# Mutating a nanobody against a BamE domain protein

The target was a bacterial outer membrane protein assembly factor BamE domain-containing protein.

Target sequence: MVSTLTILTFYPSCTTAQDDEILMLQKKISELENRIKELEGILMIYKEPEKILSETGQGWQNKKNWRSLKPGMTEEQVRAVLGEPIKRINGIKTLWYYPNIFSSYVSFDENGRLTMWNEP

Starting nanobody, numbered sequentially along the chain: QVQLQESGGGLVQPGGSLRLSCAASGSFRYIWFMGWYRQAPGKQREQVATIFDDGDTIYADSVKGRFTISRDNAKNTVYLQMNSLKPEDTAVYYCNALASLSDDKLEFSWGQGTQVTVSS

Co-folded model of the target and the binder:
């Protein structure tokens, strides 16, 4: 948990050059804190893309999610890991399609249980 | 197993057109989808166009309105008509397919690729 600097004490009614310098420094500190927070947000997205992709329903773009699949998972469980497929093929076989290079499909048996997919 | 052979690549000026072909051959019972991916130098391979057994199609946003995928089921061949070509379309284009080899076996296959160069 990162401590936030509160806008604590400025010295009201004080107009000395030292008080003005303190106020300017406090303003600069606040600006730098905002910049740090912004950069930390960007870094979090860069360092943990798999978590963000799962939470936005685009988990299929992350190789780790494909490696976490197990035979027998339900459609709901696969959807929670990979997200909505771009295309569903329903017929003799049930197949879900995702447009990526390392794994493009998952298949389900007649009971809706995961059977086959490519692992990266 | 499944063999994919691309053809039709070449050098073309910006604004020009090319038509790629991909023929599937070998031992398989059914093709669930076929499509095209491309890889530019220094970039990851990306989806371009996919056609499914029901005739539905999916295009990358960058090629919508310019590229058209079609197929000839009698020849197990898909075509990619590429119009209004741009320098950023320069890449090696790979055909892929998902086929059933038997009731319980699926094979996801790639071709060897064909070069498309759009130069001004």
């Amino acid at each position: 948990m990162v401590s936030t600097l509160t806008i604590l004490t400025f010295y009201p009614s004080c107009t000395t050059a030292q008080d003005d310098e303190i106020l300017m420094l406090q303003k600069k500190i606040s600006e730098l804190e905002n910049r740090i927070k912004e950069l930390e947000g960007i870094l979090m997205i860069y360092k943990e893309p798999e978590k963000i992709l799962s939470e936005t329903g685009q988990g299929w773009q992350n190789k780790k999610n494909w490696r976490s699949l197990k035979p027998g998972m339900t459609e709901e469980q696969v959807r929670a890991v990979l997200g909505e497929p771009i295309k569903r093929i329903n017929g003799i076989k049930t197949l879900w399609y995702y447009p990526n290079i390392f794994s493009s499909y998952v298949s389900f048996d007649e009971n809706g249980r995961l059977t086959m997919w490519n692992e990266p | 197993q499944v063999q994919l052979q691309e053809s039709g690549g070449g050098l073309v000026q910006p604004g020009g057109s090319l038509r790629l072909s991909c023929a599937a051959s070998g031992s398989f019972r059914y093709i669930w989808f076929m499509g095209w991916y491309r890889q530019a130098p220094g970039k990851q391979r990306e989806q371009v166009a996919t056609i499914f057994d029901d005739g539905d199609t999916i295009y990358a946003d960058s090629v919508k309105g310019r590229f058209t995928i079609s197929r000839d089921n009698a020849k197990n061949t898909v075509y990619l008509q590429m119009n209004s070509l741009k320098p950023e379309d320069t890449a090696v284009y790979y055909c892929n397919a998902l086929a059933s080899l038997s009731d319980d076996k699926l094979e996801f296959s790639w071709g060897q690729g064909t070069q498309v160069t759009v130069s001004s």

All structures and binding changes described here were predicted by computer, and none was measured experimentally.

## F52Y/L98Y

F52Y/L98Y was expected to be a far weaker binder than the starting design. In that parent, F52 in CDR2 lay against target K87, I89 and Y97, and L98 in CDR3 against target L95 and Y105. The variant could not be placed reliably on the target. Either tyrosine may have been too large or polar for its site.

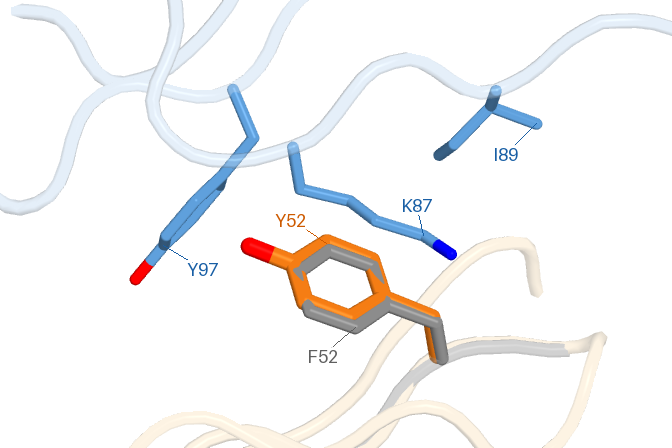
F52Y, overlaid on the parent's pose, near target K87, I89 and Y97, with the old side chain gray, the new one orange and target residues blue. Dashes in these pictures mark polar contacts in a single prediction; the text counts only contacts that most of the models share.

## L98I/F108N

The CDR3 pair L98I/F108N gave what was expected to be a stronger binder, and it became the parent. I98 kept the contact with target Y105 but lost L95. F108 had rested against target S104, Y105 and N118, whereas N108 hydrogen-bonded to the target backbone at F102 and S103. Framework Y37 also gained a hydrogen bond to target S103. A small amide may suit this loop's backbone better than a phenyl ring, although the pairing left the credit uncertain.

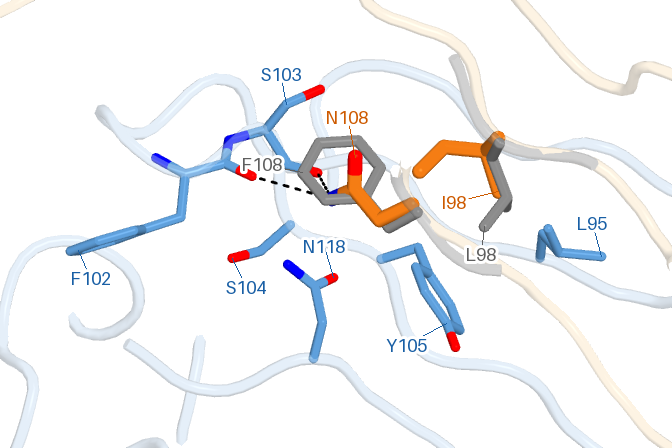
F108N and L98I among target L95, F102, S103, S104, Y105 and N118.

## N96S/D104I/L106V

With N96S/D104I/L106V, also in CDR3, much weaker binding was expected. N96 had hydrogen-bonded to target S103, D104 had grazed M116, and L106 had contacted L95, Y105 and M116. No dependable binding geometry emerged. The shorter serine and valine may have fallen short of their partners, but the mutations could not be judged separately.

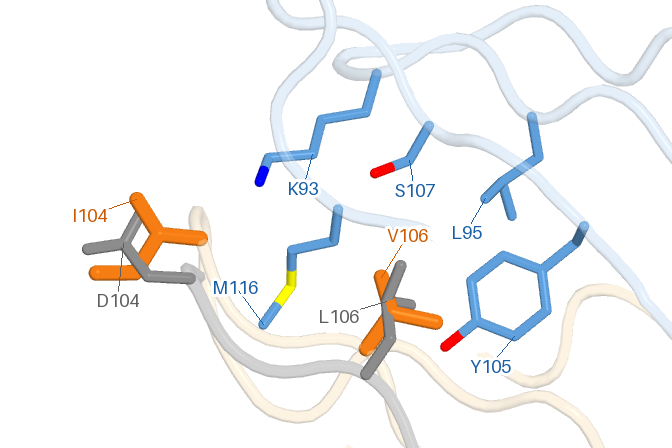
L106V and D104I near target K93, L95, Y105, S107 and M116.

## F52W/S100F

F52W/S100F was also expected to be a much weaker binder. W52 retained target K87 and Y97 but lost I89, while F100 in CDR3 reached target L95, where serine had only brushed K93. The nanobody's W32 lost target K93, F33 lost I89, and Y37 lost its hydrogen bond to S103. The added bulk may have unsettled neighboring contacts.

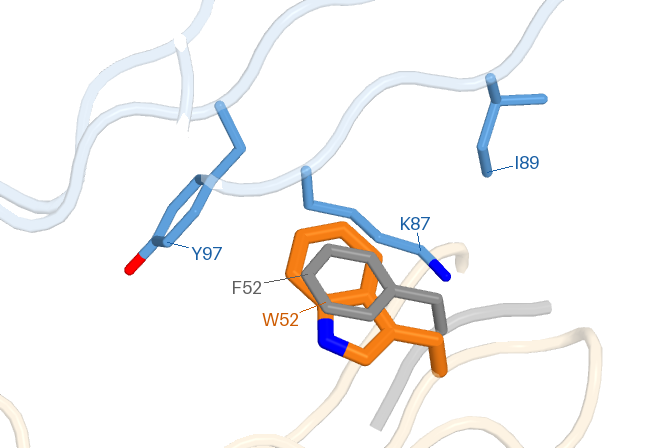
F52W beside target K87, I89 and Y97.

## W32F

W32F, in CDR1, was expected to bind more strongly and was carried forward. Phenylalanine touched the same target residues as tryptophan: I89, I92, K93 and L95. Nearby, the nanobody's Y30 gained target I92, and I58 exchanged I86 for Y97. The smaller ring perhaps covered this largely hydrophobic patch while letting its neighbors settle closer.

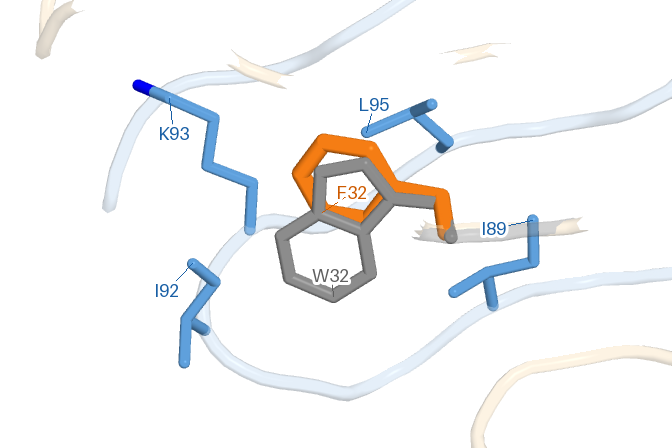
W32F against target I89, I92, K93 and L95.

## F32E/D54E

The prediction for F32E/D54E was a far weaker binder. E54 in CDR2 preserved the salt bridge to target K87, but E32 kept only L95 from the patch that phenylalanine had covered. The nanobody's Y30 and L106 also lost contacts, and a new salt bridge from D104 to target K93 did not compensate. Replacing a ring with a charge on a hydrophobic surface was the likelier cause.

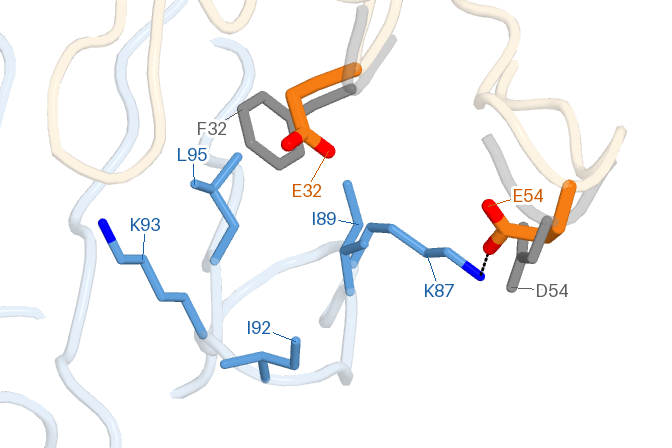
F32E and D54E near target K87, I89, I92, K93 and L95.

## L101I

L101I left the expected binding essentially unchanged, and the parent was kept. Neither side chain at this CDR3 position made lasting contact with the target, which probably explains the indifference.

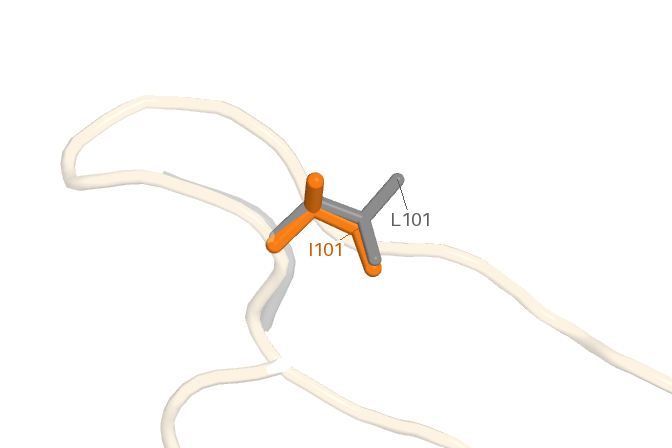
L101I, with no target residue close enough to be drawn.

## T50Y

T50Y, in CDR2, was expected to be a far weaker binder. Threonine had only skimmed target Y97, whereas tyrosine lay against it and hydrogen-bonded to S103. However, framework Y37 shifted its hydrogen bond with target S103 to that residue's backbone, R45 lost its bond to the target I101 backbone, and I58 lost Y97. The large ring seemed to win its own contacts by disturbing established ones.

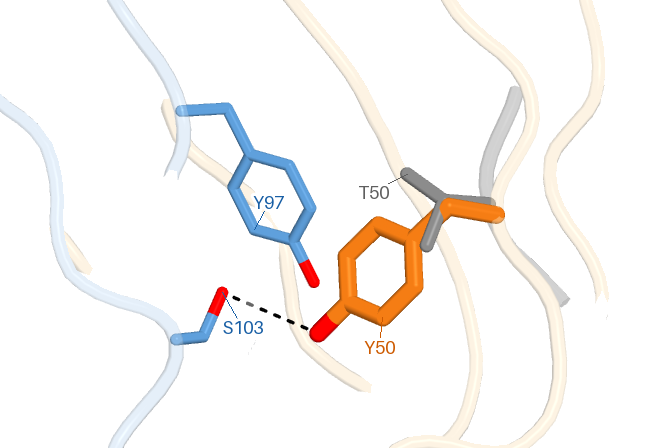
T50Y beside target Y97 and S103.

## F33M/N96T/N108Y

Much weaker binding was expected of F33M/N96T/N108Y. In the parent, F33 in CDR1 contacted target I89 and Y97, N96 hydrogen-bonded to S103, and N108 to the F102 and S103 backbone. The variant's placement was too uncertain to assign contacts. Losing the asparagine amides and losing the ring at 33 were both plausible causes.

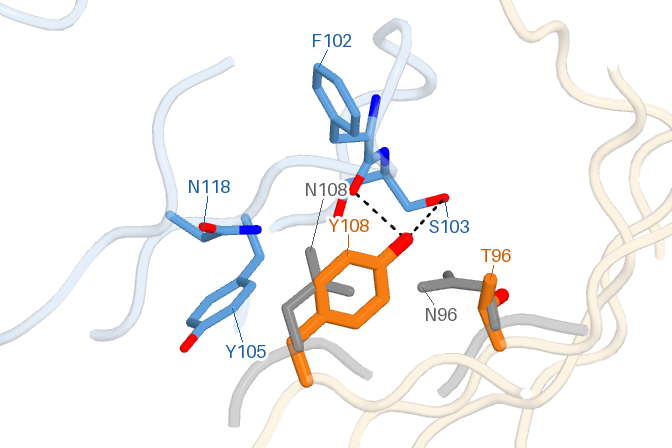
N108Y and N96T near target F102, S103, Y105 and N118.

## F32Y/I58L/I98L

F32Y/I58L/I98L was expected to be a stronger binder and became the new parent. Y32 stayed against target I89, K93 and L95 but gave up I92. In CDR2, I58 had contacted target Y97, and L58 added I86 and P99. The restored L98 still met target Y105. Leucine's broader coverage at 58 may have helped, although this variant did not separate the contributions.

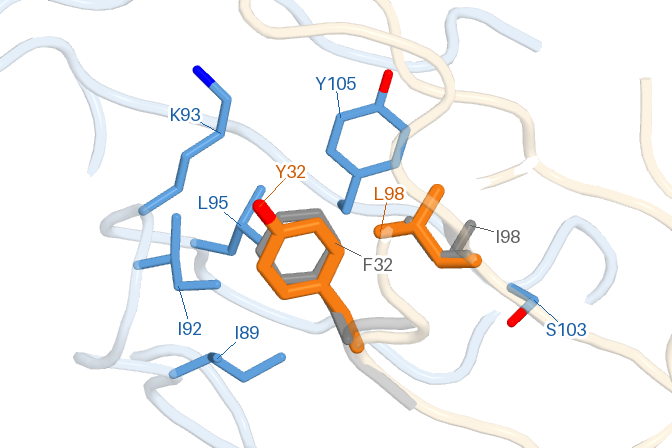
F32Y and I98L among target I89, I92, K93, L95, S103 and Y105.

## D103E

D103E made no appreciable difference to the expected binding and was not kept. This CDR3 residue hydrogen-bonded to target K93 through its own backbone, so a longer side chain could plausibly leave the bond intact, as it did here.

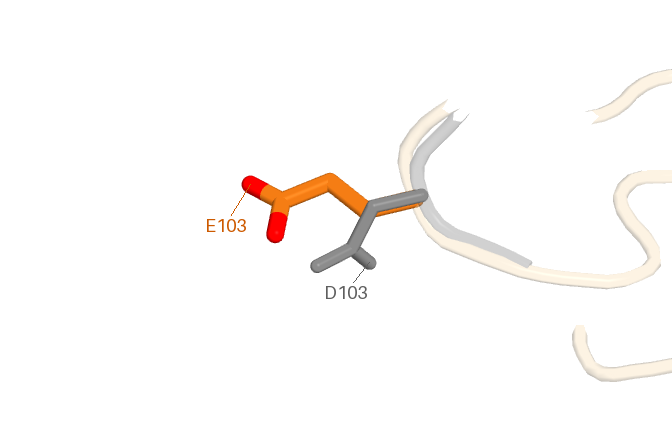
D103E, with no target residue near enough to be shown.

## L98I

On its own, L98I was expected to give a weaker binder. Both isomers contacted target Y105, but with isoleucine the nanobody's L58 lost target Y97 and L106 lost K93, despite new contacts from CDR1. Branching closer to the backbone may have fitted less well here. This suggested that restoring leucine had helped the parent, and that F108N had driven the earlier gain from L98I/F108N, although the surrounding sequence differed.

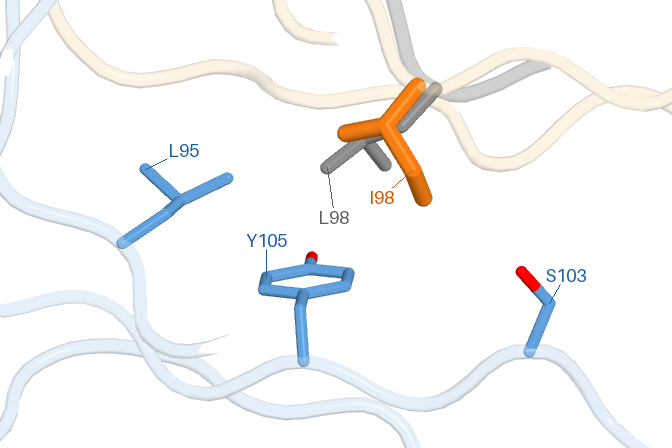
L98I near target L95, S103 and Y105.

## D104G

Binding was expected to be about the same with D104G, so the parent stayed. Aspartate had grazed target M116, and glycine grazed K93. The backbone hydrogen bond from the nanobody's D103 to target K93 disappeared, suggesting that this part of CDR3 contributed little.

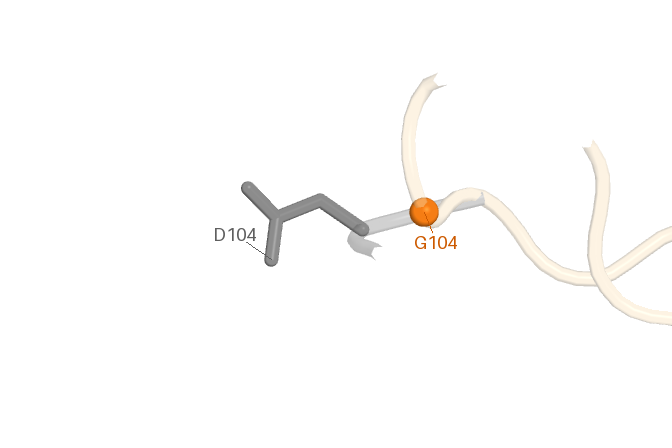
D104G, with no target residue within drawing range.

## D53S/D104G

D53S/D104G was expected to be a weaker binder. G104 behaved as before, and position 53 in CDR2 made only marginal contact with target I89 as either residue. Because D104G alone had been neutral, D53S was the probable cause. The contacts did not explain why, though the aspartate may have supported the loop's shape.

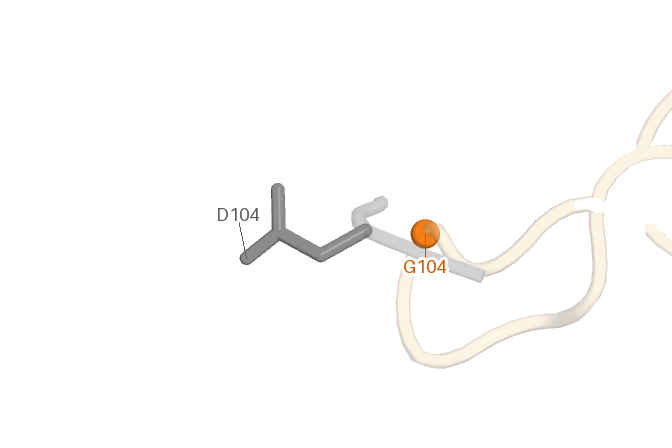
D104G from the D53S/D104G variant, with no target residue close enough to be drawn.

## T50F/L106V

For T50F/L106V, a far weaker binder was expected. T50 had lain at the edge of target Y97, and L106 against K93, Y105 and M116. No credible arrangement on the target was found. The result echoed T50Y, suggesting little room for a ring at 50. L106V had now appeared in two poor variants, but never alone.

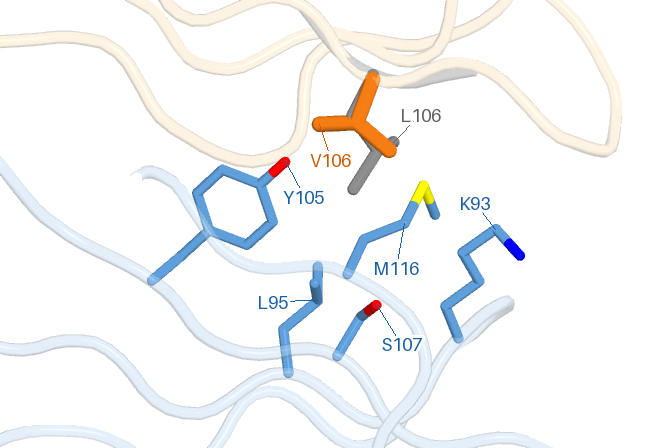
L106V, overlaid on the parent's pose, near target K93, L95, Y105, S107 and M116.

## D54N/D56N

D54N/D56N was expected to bind much more weakly. These CDR2 aspartates had formed salt bridges with target K87. N54 made no persistent contact, and N56 only brushed the lysine. Since asparagine is similar in size but neutral, the lost charge was the likely explanation.

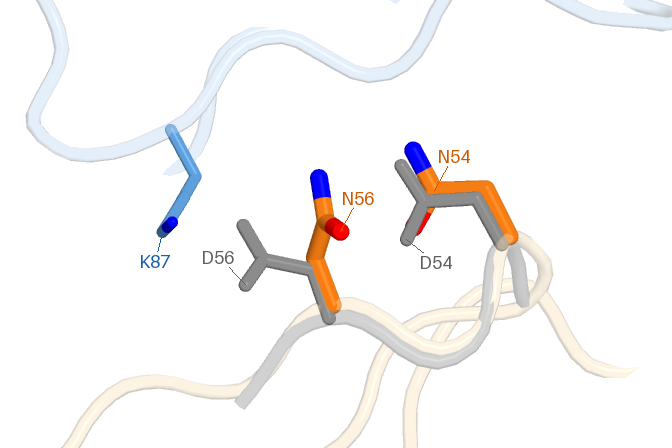
D56N and D54N beside target K87.

## S100A

S100A was expected to bind about as well as the parent and was not adopted. Neither small side chain at this CDR3 position engaged the target consistently, so the hydroxyl appeared dispensable.

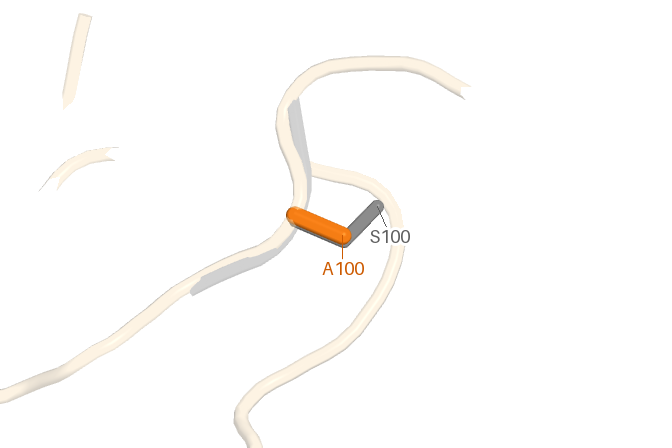
S100A, with no target residue near enough to be shown.

## The resulting design

The best design was the F32Y/I58L/I98L variant, which differed from the start by W32Y/I58L/F108N. It was expected to be a far stronger binder than the starting nanobody, and its interface was modelled with confidence.

Final sequence: QVQLQESGGGLVQPGGSLRLSCAASGSFRYIYFMGWYRQAPGKQREQVATIFDDGDTLYADSVKGRFTISRDNAKNTVYLQMNSLKPEDTAVYYCNALASLSDDKLENSWGQGTQVTVSS

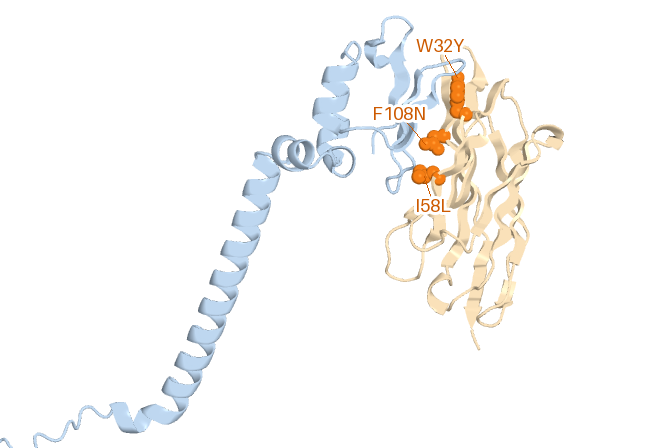
The whole final complex, with the target pale blue, the nanobody pale orange and side chains that differ from the start as orange spheres.

## What this target wants from a binder

The predictions favored aromatic and aliphatic side chains of the right size over the target's strands. Phenylalanine or tyrosine at nanobody position 32 covered target I89, K93 and L95, while F33, F52 and L58 gathered around target Y97. Leucine was preferred to isoleucine at 98, and with L106 it covered target Y105.

They also favored negative charge at nanobody positions 54 and 56, facing target K87, and hydrogen-bonding partners for the target loop from N100 to S103. N96 and N108 supplied these, along with framework Y37 and R45.

The predictions argued against a ring at nanobody position 50, against neutralizing 54 and 56 together, and probably against serine at 53. Enlarging F52, placing a charge at 32, replacing N96 and shortening L106 all fared badly, but only in combination with other mutations. S100A, L101I, D103E and D104G were tolerated without predicted gain.